Substitutions in a minibinder against a YbjN domain-containing protein

The target is a YbjN domain-containing protein from a Leptospiraceae bacterium.

Target sequence: MSISMQKVQRFCRELELELTADSDGGFLFQYDSALLHIQAQQPEGSPEEFIQITCLVAHAVPASAELCAELLEHNAGLPFGAFALLNGNIILRQTLLGGEHIDIDEFRITFFAMAIAADRFDDMIVKRYGGRRAIDLIKEHGRLDFAWAL

Starting binder sequence: SDDRPPSKREERDLFKEAFDFVYAFGMAGNPELVAIAMDAMAAIGSDGVRLRRIVNALRRDPEVRRIMQ

In silico complex, binder last:
């Protein structure tokens, strides 16, 4: 486990957040209807580690110009993270410097802000545009593997 | 004023409200109010009393009320 992921585990213990392991070596956290995935990456040959936080907001959503415009408008108001389309899914994503650069203050506000944003918008998006929320997939399959869903 | 720390549930509800303020103030183009609401958000998990104090102040601010209507 990387230094960045060891720090994430420590931060989550301090914040009393319960993580579960994902099959890809990352961690999962369920916040109400939203599912967050946290994974450290270090590109080959790079001295830098990065922490990528990804929320699955809506699974298998048909793309449309109206949906894309709405997501871009939301991005203007988001304090952390941005909506994106990935393989037919709507996600929120934020990348942080890891290793010695990440501290609990930056992790804490980013993590909670993204969890709130994903939970706030997932019902509205699914109602208007279709697709499934992360919590609905978990209910149907008992558990959600982030690599499977994306 | 109430100096007792909020419960974890109360703290999360206050954070959600601070988030809504940041979103609304950003969309309204008011960077000073964004900074205040962001300061409230930064208190999550470390200073719940500060989080509550800032959110309460924003709730009562006349300019905030105009933006949120």
């Amino acid at each position: 486990m990387s230094i960045s992921m060891q720090k994430v585990q420590r931060f989550c213990r301090e914040l009393e957040l319960e993580l579960t392991a994902d099959s890809d070596g990352g961690f999962l956290f369920q916040y109400d209807s939203a599912l967050l995935h946290i994974q450290a990456q270090q590109p080959e040959g790079s001295p830098e580690e990065f922490i990528q936080i990804t929320c699955l907001v809506a699974h298998a959503v048909p793309a449309s110009a109206e949906l894309c415009a709405e997501l871009l408008e939301h991005n203007a108001g988001l304090p952390f993270g941005a909506f994106a389309l990935l393989n037919g899914n709507i996600i929120l994503r934020q990348t942080l410097l890891g290793g010695e650069h990440i501290d609990i203050d930056e992790f804490r506000i980013t993590f909670f802000a993204m969890a709130i944003a994903a939970d706030r918008f997932d019902d509205m998006i699914v109602k208007r545009y279709g697709g499934r929320r992360a919590i609905d997939l978990i209910k149907e399959h008992g558990r959600l593997d982030f690599a499977w869903a994306l | 004023s109430d100096d007792r720390p909020p419960s974890k549930r109360e703290e999360r509800d206050l954070f959600k409200e601070a988030f809504d303020f940041v979103y609304a103030f950003g969309m309204a183009g008011n960077p000073e109010l964004v900074a205040i609401a962001m300061d409230a958000m930064a208190a999550i998990g470390s200073d719940g009393v500060r989080l509550r104090r800032i959110v309460n102040a924003l709730r009562r601010d006349p300019e905030v009320r105009r933006i949120m209507q």

Every structure and binding outcome described here is a computed prediction, and none has been measured.

Q: If we make S46T in the binder, do we lose predicted affinity?

A: No, predicted affinity is kept. The binder's Ser46 sits in a loop and only grazes the target's Arg108, as does threonine. The added methyl group seems to find nothing to do, and the starting design remains the parent sequence, on which the next step is built.

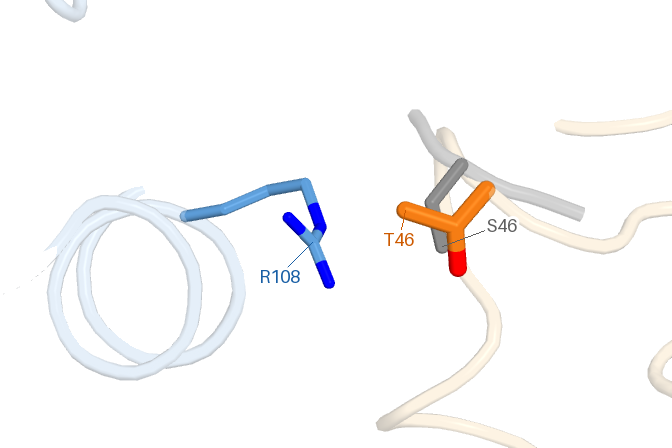
S46T beside the target's Arg108, with the old side chain in gray, the new one in orange and the target in blue. Throughout, dashed lines are the polar contacts of just the one model drawn; only those that persist from model to model count as bonds in the text.

Q: What is the expected affinity change for the F19Q variant?

A: A decrease is expected. Phe19, on the binder's first helix, rests against the target's Pro79, Ile116 and Ala117, whereas the glutamine variant cannot be placed reliably. A polar amide is probably a poor match for this nonpolar surface, and the parent sequence keeps its phenylalanine.

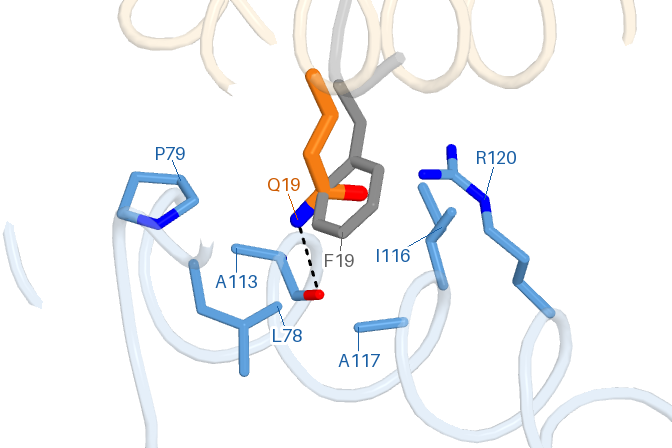
F19Q with the target's Pro79, Ile116, Ala117 and nearby residues.

Q: Is M41F predicted to be affinity-enhancing, affinity-reducing or affinity-neutral?

A: Affinity-neutral, by prediction. Met41, on the binder's second helix, contacts the target's Pro79, Ile109 and Ala113, and phenylalanine meets the same residues. Elsewhere, salt bridges form to the target's Asp32 and Asp119 and some packing shifts, with no net benefit. One hydrophobic side chain apparently stands in for the other, and methionine stays.

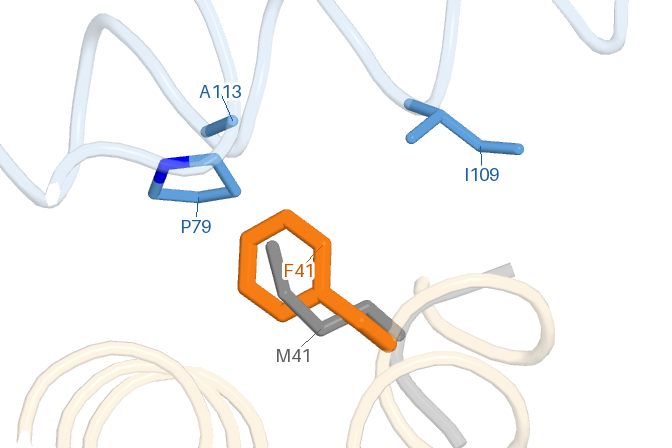
M41F with the target's Pro79, Ile109 and Ala113.

Q: If the R12M variant were made, would it be expected to lose grip on the target?

A: No, its predicted grip would tighten. Arg12, on the binder's first helix, has no lasting partner, but methionine lies against the target's Tyr31, Phe112 and Ile116. The binder's Lys16 also gains a hydrogen bond to that tyrosine. Covering this hydrophobic patch probably explains the gain, and R12M enters the parent sequence.

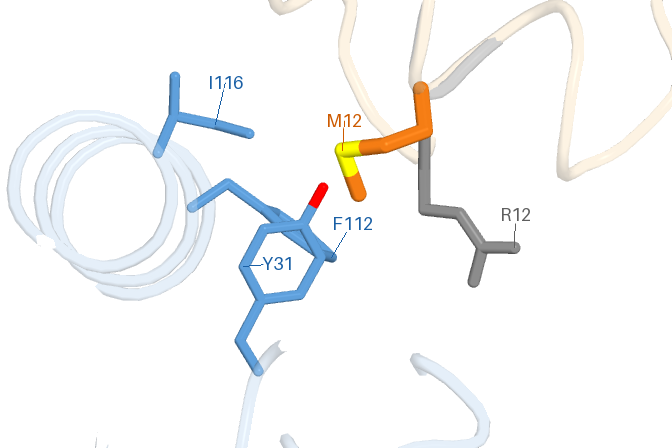
R12M with the target's Tyr31, Phe112 and Ile116.

Q: Do Y23F and G45A together confer improved recognition of the target in the model?

A: No; predicted recognition is unaffected. Without its hydroxyl, binder residue 23 in the first helix loses a hydrogen bond to the target's His74, yet it still touches His74, Gly77 and Phe121 and adds Leu78. In the binder's loop, Ala45 meets the target's Asp105 and makes a backbone hydrogen bond to Arg108. Gains and losses may cancel, and neither substitution is kept.

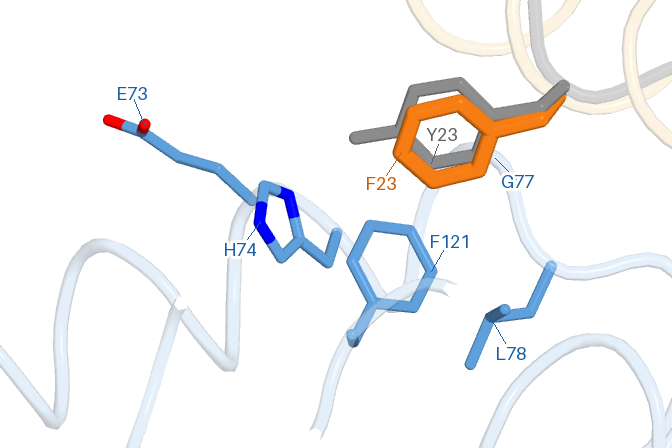
Y23F with the target's His74, Gly77, Leu78 and Phe121.

Q: If we make F19Y and V22Y, do we lose modelled affinity?

A: No, modelled affinity holds. On the binder's first helix, Tyr19 retains the target's Pro79, Ile116 and Ala117 while trading Arg120 for Ala113, and Tyr22 touches the target's Pro79 as valine does. Some neighbouring packing is lost. Retaining an aromatic ring may be why tyrosine fares better than glutamine at binder position 19. The parent sequence is unchanged.

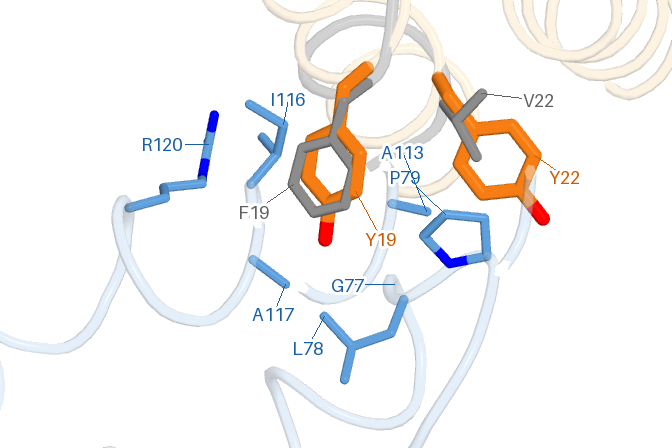
F19Y and V22Y with the target's Pro79, Ala113, Ile116, Ala117 and Arg120.

Q: What is the expected affinity change for the Y23H variant?

A: None to speak of is expected. Histidine preserves the hydrogen bond to the target's His74 and the packing against Gly77 and Phe121. This site seems to accept several kinds of flat ring, and the binder keeps Tyr23.

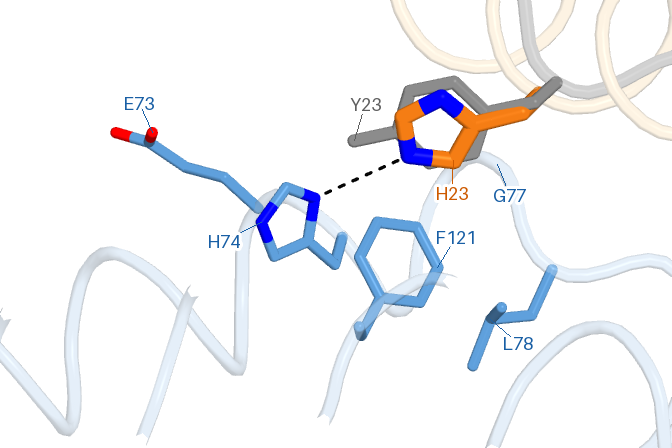
Y23H with the target's His74, Gly77 and Phe121.

Q: How should we categorise the prediction for K16Y: affinity-enhancing, affinity-reducing or affinity-neutral?

A: The prediction is affinity-neutral. Lys16, on the binder's first helix, hydrogen-bonds to the target's Tyr31 and leans on Ile116. Tyrosine gives up that bond, but packs against the target's Ile116 and Arg120 and hydrogen-bonds to Asp119 and the backbone of Arg120. It looks like an even exchange, and lysine stays.

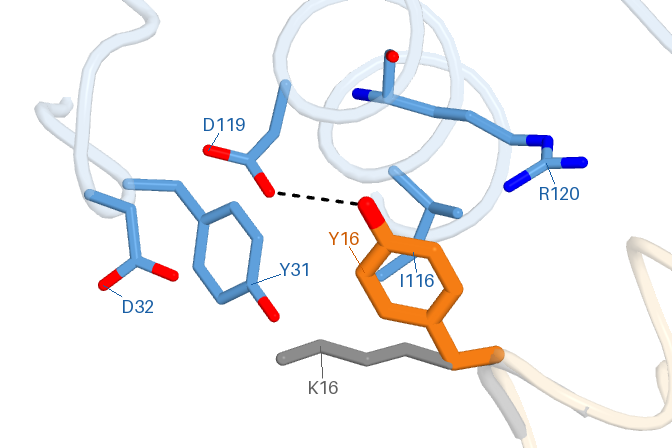
K16Y with the target's Tyr31, Ile116, Asp119 and Arg120.

Q: If the M41E variant were made, would its modelled grip on the target loosen?

A: Yes, its modelled grip would loosen greatly. Methionine fits against the target's Pro79, Ile109 and Ala113, while glutamate yields no dependable bound arrangement. The likely cause is the cost of taking a charged group out of water and placing it among nonpolar side chains. The substitution is dropped.

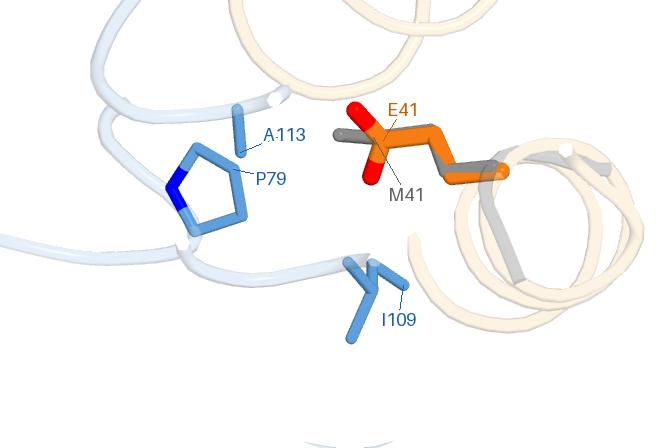
M41E with the target's Pro79, Ile109 and Ala113.

Q: Are Y23H and A42S together predicted to improve recognition of the target?

A: No; predicted recognition is about the same. The binder's His23 again hydrogen-bonds to the target's His74. On the binder's second helix, Ala42 has a backbone hydrogen bond to the target's Arg108, whereas serine merely brushes Arg108 and Ile109. The bond from binder Lys16 to target Tyr31 also disappears, so neither lost bond seems essential here. Neither substitution is carried forward.

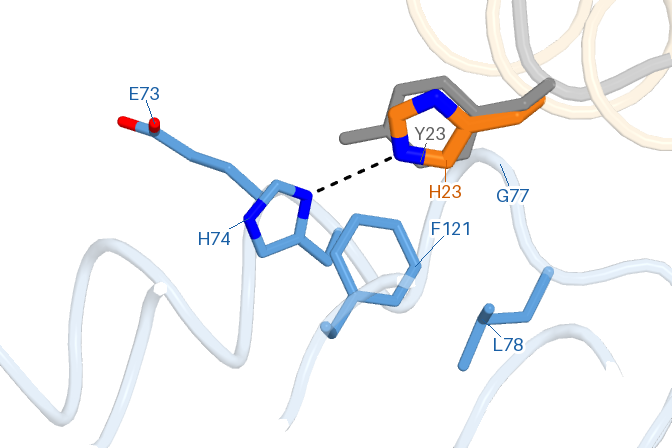
Y23H with the target's Glu73, His74, Gly77, Leu78 and Phe121.

Q: If we make F15Y, do we lose predicted affinity?

A: Yes, predicted affinity falls. Phe15, on the binder's first helix, sits against the target's Phe112, Ala113 and Ile116. Tyrosine gains a hydrogen bond to the backbone of the target's Ile109 but loses touch with Ala113. The new bond probably fails to repay the cost of fitting a hydroxyl into a snug hydrophobic site, and phenylalanine stays.

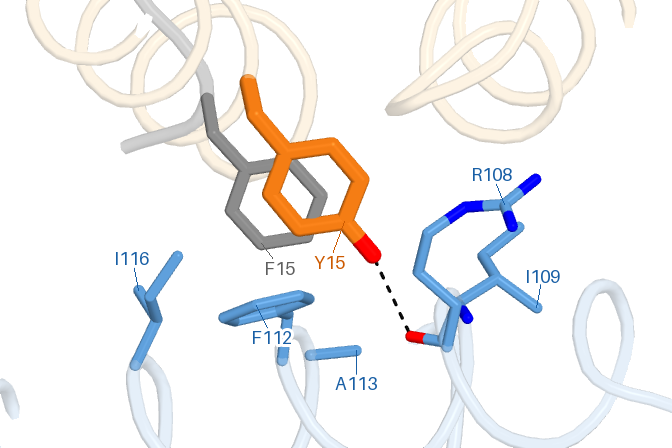
F15Y with the target's Ile109, Phe112, Ala113 and Ile116.

Q: What affinity change is expected for the K16F variant?

A: The expected change is a decrease. Like tyrosine at this position, phenylalanine contacts the target's Ile116 and Arg120 and forfeits the bond to Tyr31, but it has no hydroxyl to make replacement bonds. The comparison suggests that a polar tip matters here, and the binder retains Lys16.

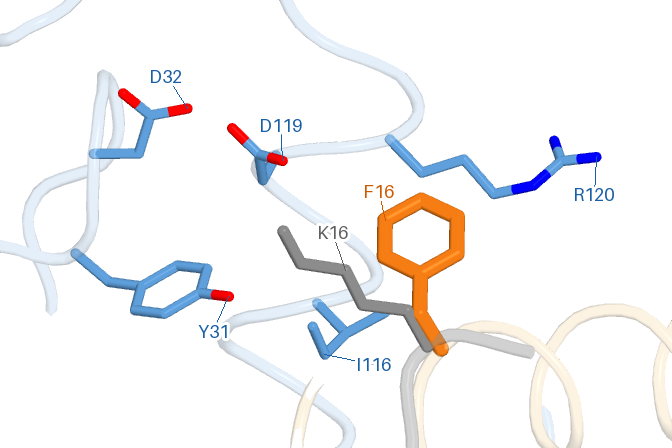
K16F with the target's Tyr31, Ile116, Asp119 and Arg120.

Q: Is the computed effect of M27R affinity-enhancing, affinity-reducing or affinity-neutral?

A: It is computed to be affinity-enhancing. Met27, on the binder's first helix, touches the target's Ala76 and Gly77. Arginine keeps the glycine contact and reaches the target's Glu73, packing against it, forming a salt bridge and hydrogen-bonding to its backbone. This charge pairing appears to outweigh some packing lost elsewhere. M27R joins R12M in the parent sequence.

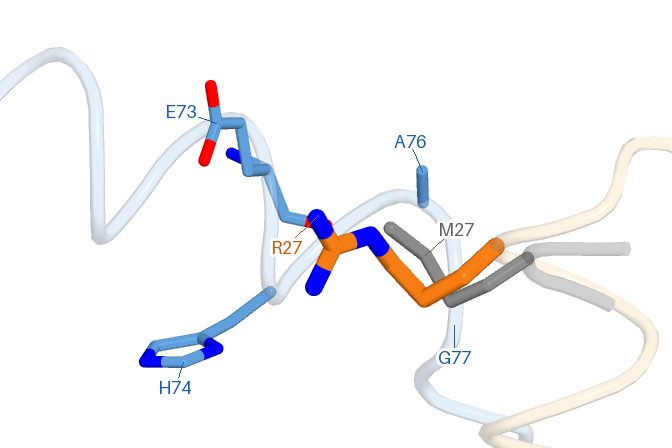
M27R with the target's Glu73, His74, Ala76 and Gly77.

Q: If a variant with R9S and I44F were made, would it be predicted to lose grip?

A: No, its predicted grip would tighten. In the binder's loop, Phe44 keeps isoleucine's packing and backbone hydrogen bond with the target's Arg108, and restores a contact with Phe112 lost in the previous step. Binder position 9 has no stable contact as either arginine or serine. The ring is thus the likelier contributor, although neither substitution is tested alone. Both enter the parent sequence.

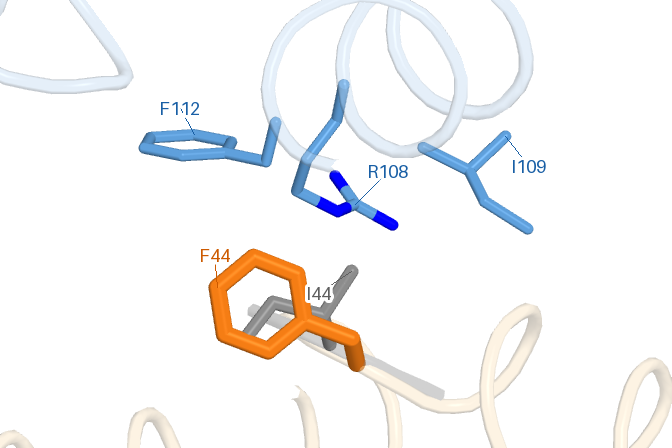
I44F with the target's Arg108, Ile109 and Phe112.

Q: Do S46T and N56E confer improved recognition in the model?

A: No; modelled recognition is unaffected. The binder's Thr46 only skims the target's Asp105 and Arg108, and position 56, on the binder's third helix, makes no persistent contact before or after. Both seem too peripheral to matter, and the parent sequence stands.

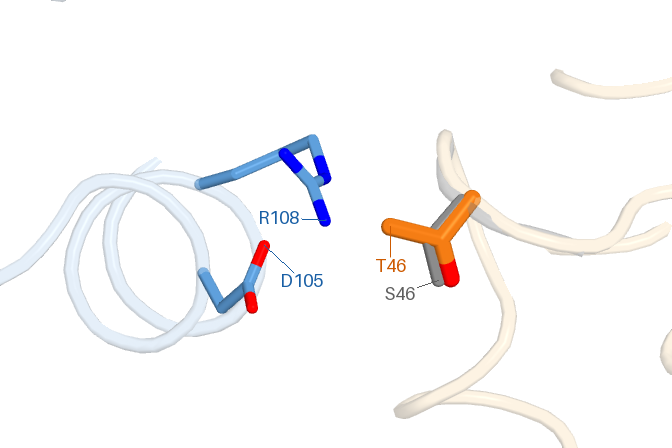
S46T with the target's Asp105 and Arg108.

Q: If we make V22A and F44W, do we lose computed affinity?

A: Yes, computed affinity falls. The binder's Ala22 still touches the target's Pro79, and its Trp44 retains the interactions with the target's Arg108 and Phe112. Binder Phe15 loses target Ala113, but other packing is gained. The contacts do not clearly explain the decline or show which substitution causes it, and both are dropped.

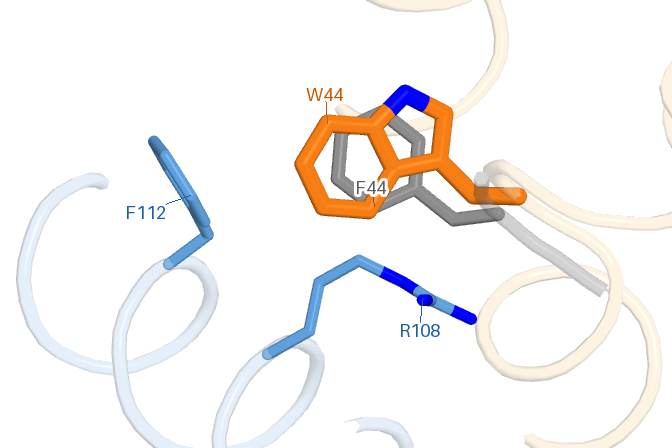
F44W with the target's Arg108 and Phe112.

Q: What is the expected affinity change when F15H is combined with F19I?

A: A large decrease is expected. The two binder phenylalanines together cover the target's Pro79, Ile109, Phe112, Ala113, Ile116 and Ala117, and without them no trustworthy complex emerges. A more polar ring and a smaller, branched side chain probably disrupt the hydrophobic centre, though their effects cannot be separated. Neither is kept.

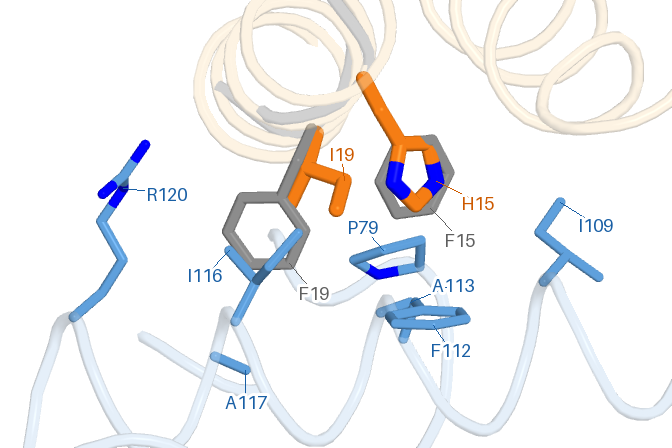
F15H and F19I laid onto the earlier design's pose, with the target's Pro79, Phe112, Ala113 and Ile116.

Q: Is the pair D20N and M41T predicted to be affinity-enhancing, affinity-reducing or affinity-neutral?

A: Strongly affinity-reducing, by prediction. On the binder's first helix, Asp20 forms a salt bridge with the target's Arg120, which asparagine reduces to a hydrogen bond. The binder's short Thr41 loses the target's Pro79 and scarcely reaches Ile109. Lost charge pairing, lost packing or both could be responsible, and the parent sequence is retained.

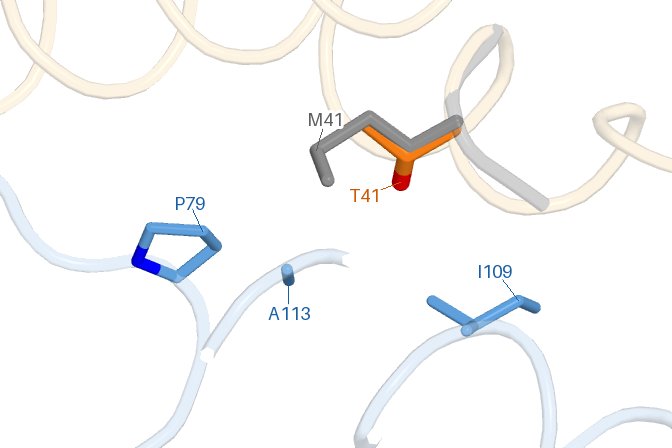
M41T with the target's Pro79, Ile109 and Ala113.

Q: If the M41W variant were made, would it be expected to lose grip on the target?

A: Yes, its expected grip would loosen sharply. Tryptophan adds the target's Phe80 and Ala113 to methionine's contacts with Pro79 and Ile109. However, binder Phe15 loses the target's Ile109 and Ala113, and binder Phe19 loses the target's Pro79. Since phenylalanine is tolerated here in an earlier parent sequence, the larger indole probably crowds its neighbours out of place. Methionine stays.

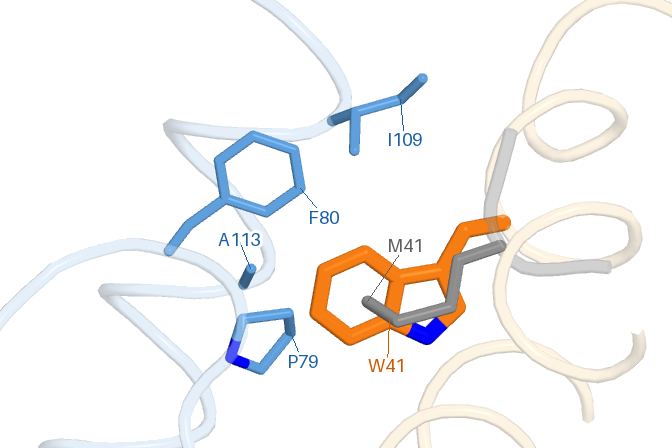
M41W with the target's Pro79, Phe80, Ile109 and Ala113.

The best design overall carries R9S, R12M, M27R and I44F. It is predicted to bind far better than the starting design, and its interface is modelled with confidence.

Final binder sequence: SDDRPPSKSEEMDLFKEAFDFVYAFGRAGNPELVAIAMDAMAAFGSDGVRLRRIVNALRRDPEVRRIMQ

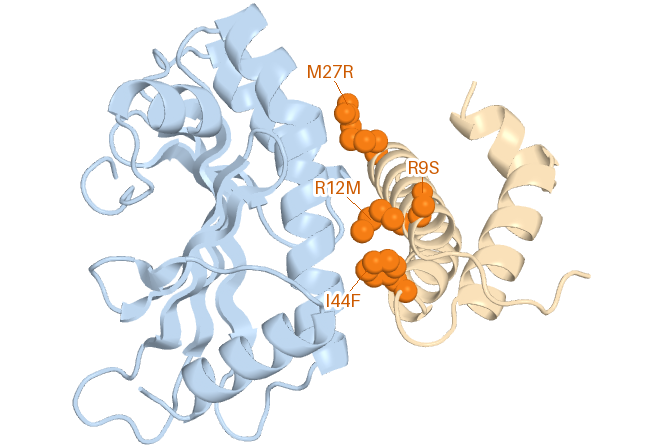
The whole final complex, with the target in pale blue, the binder in pale orange and the side chains that differ from the start as orange spheres.

Against this target, the predictions favor a hydrophobic centre in which the binder's Phe15, Phe19 and Met41 cover the target's Pro79 and the helix face from Ile109 to Ala117. Binder position 15 does best with phenylalanine, position 19 with an aromatic ring, and position 41 with methionine or phenylalanine. The binder's Val22 and Met38 add packing around the target's Pro79, while its Met12 and Phe44 extend the nonpolar cover over the target's Phe112.

Around that centre, the predictions favor matched polar groups, most clearly arginine at binder position 27 facing the target's Glu73. Binder position 16 appears to need a hydrogen-bonding tip, and position 23 accepts several rings. The binder's Lys8 and Asp20 pair with the target's Glu16 and Arg120, respectively, though neither salt bridge is tested alone.

On the binder, the predictions argue against a hydroxyl on the ring at position 15, phenylalanine at 16, glutamine at 19, and a negative charge or a side chain as bulky as tryptophan at 41. They favor added contacts that leave the central packing largely intact.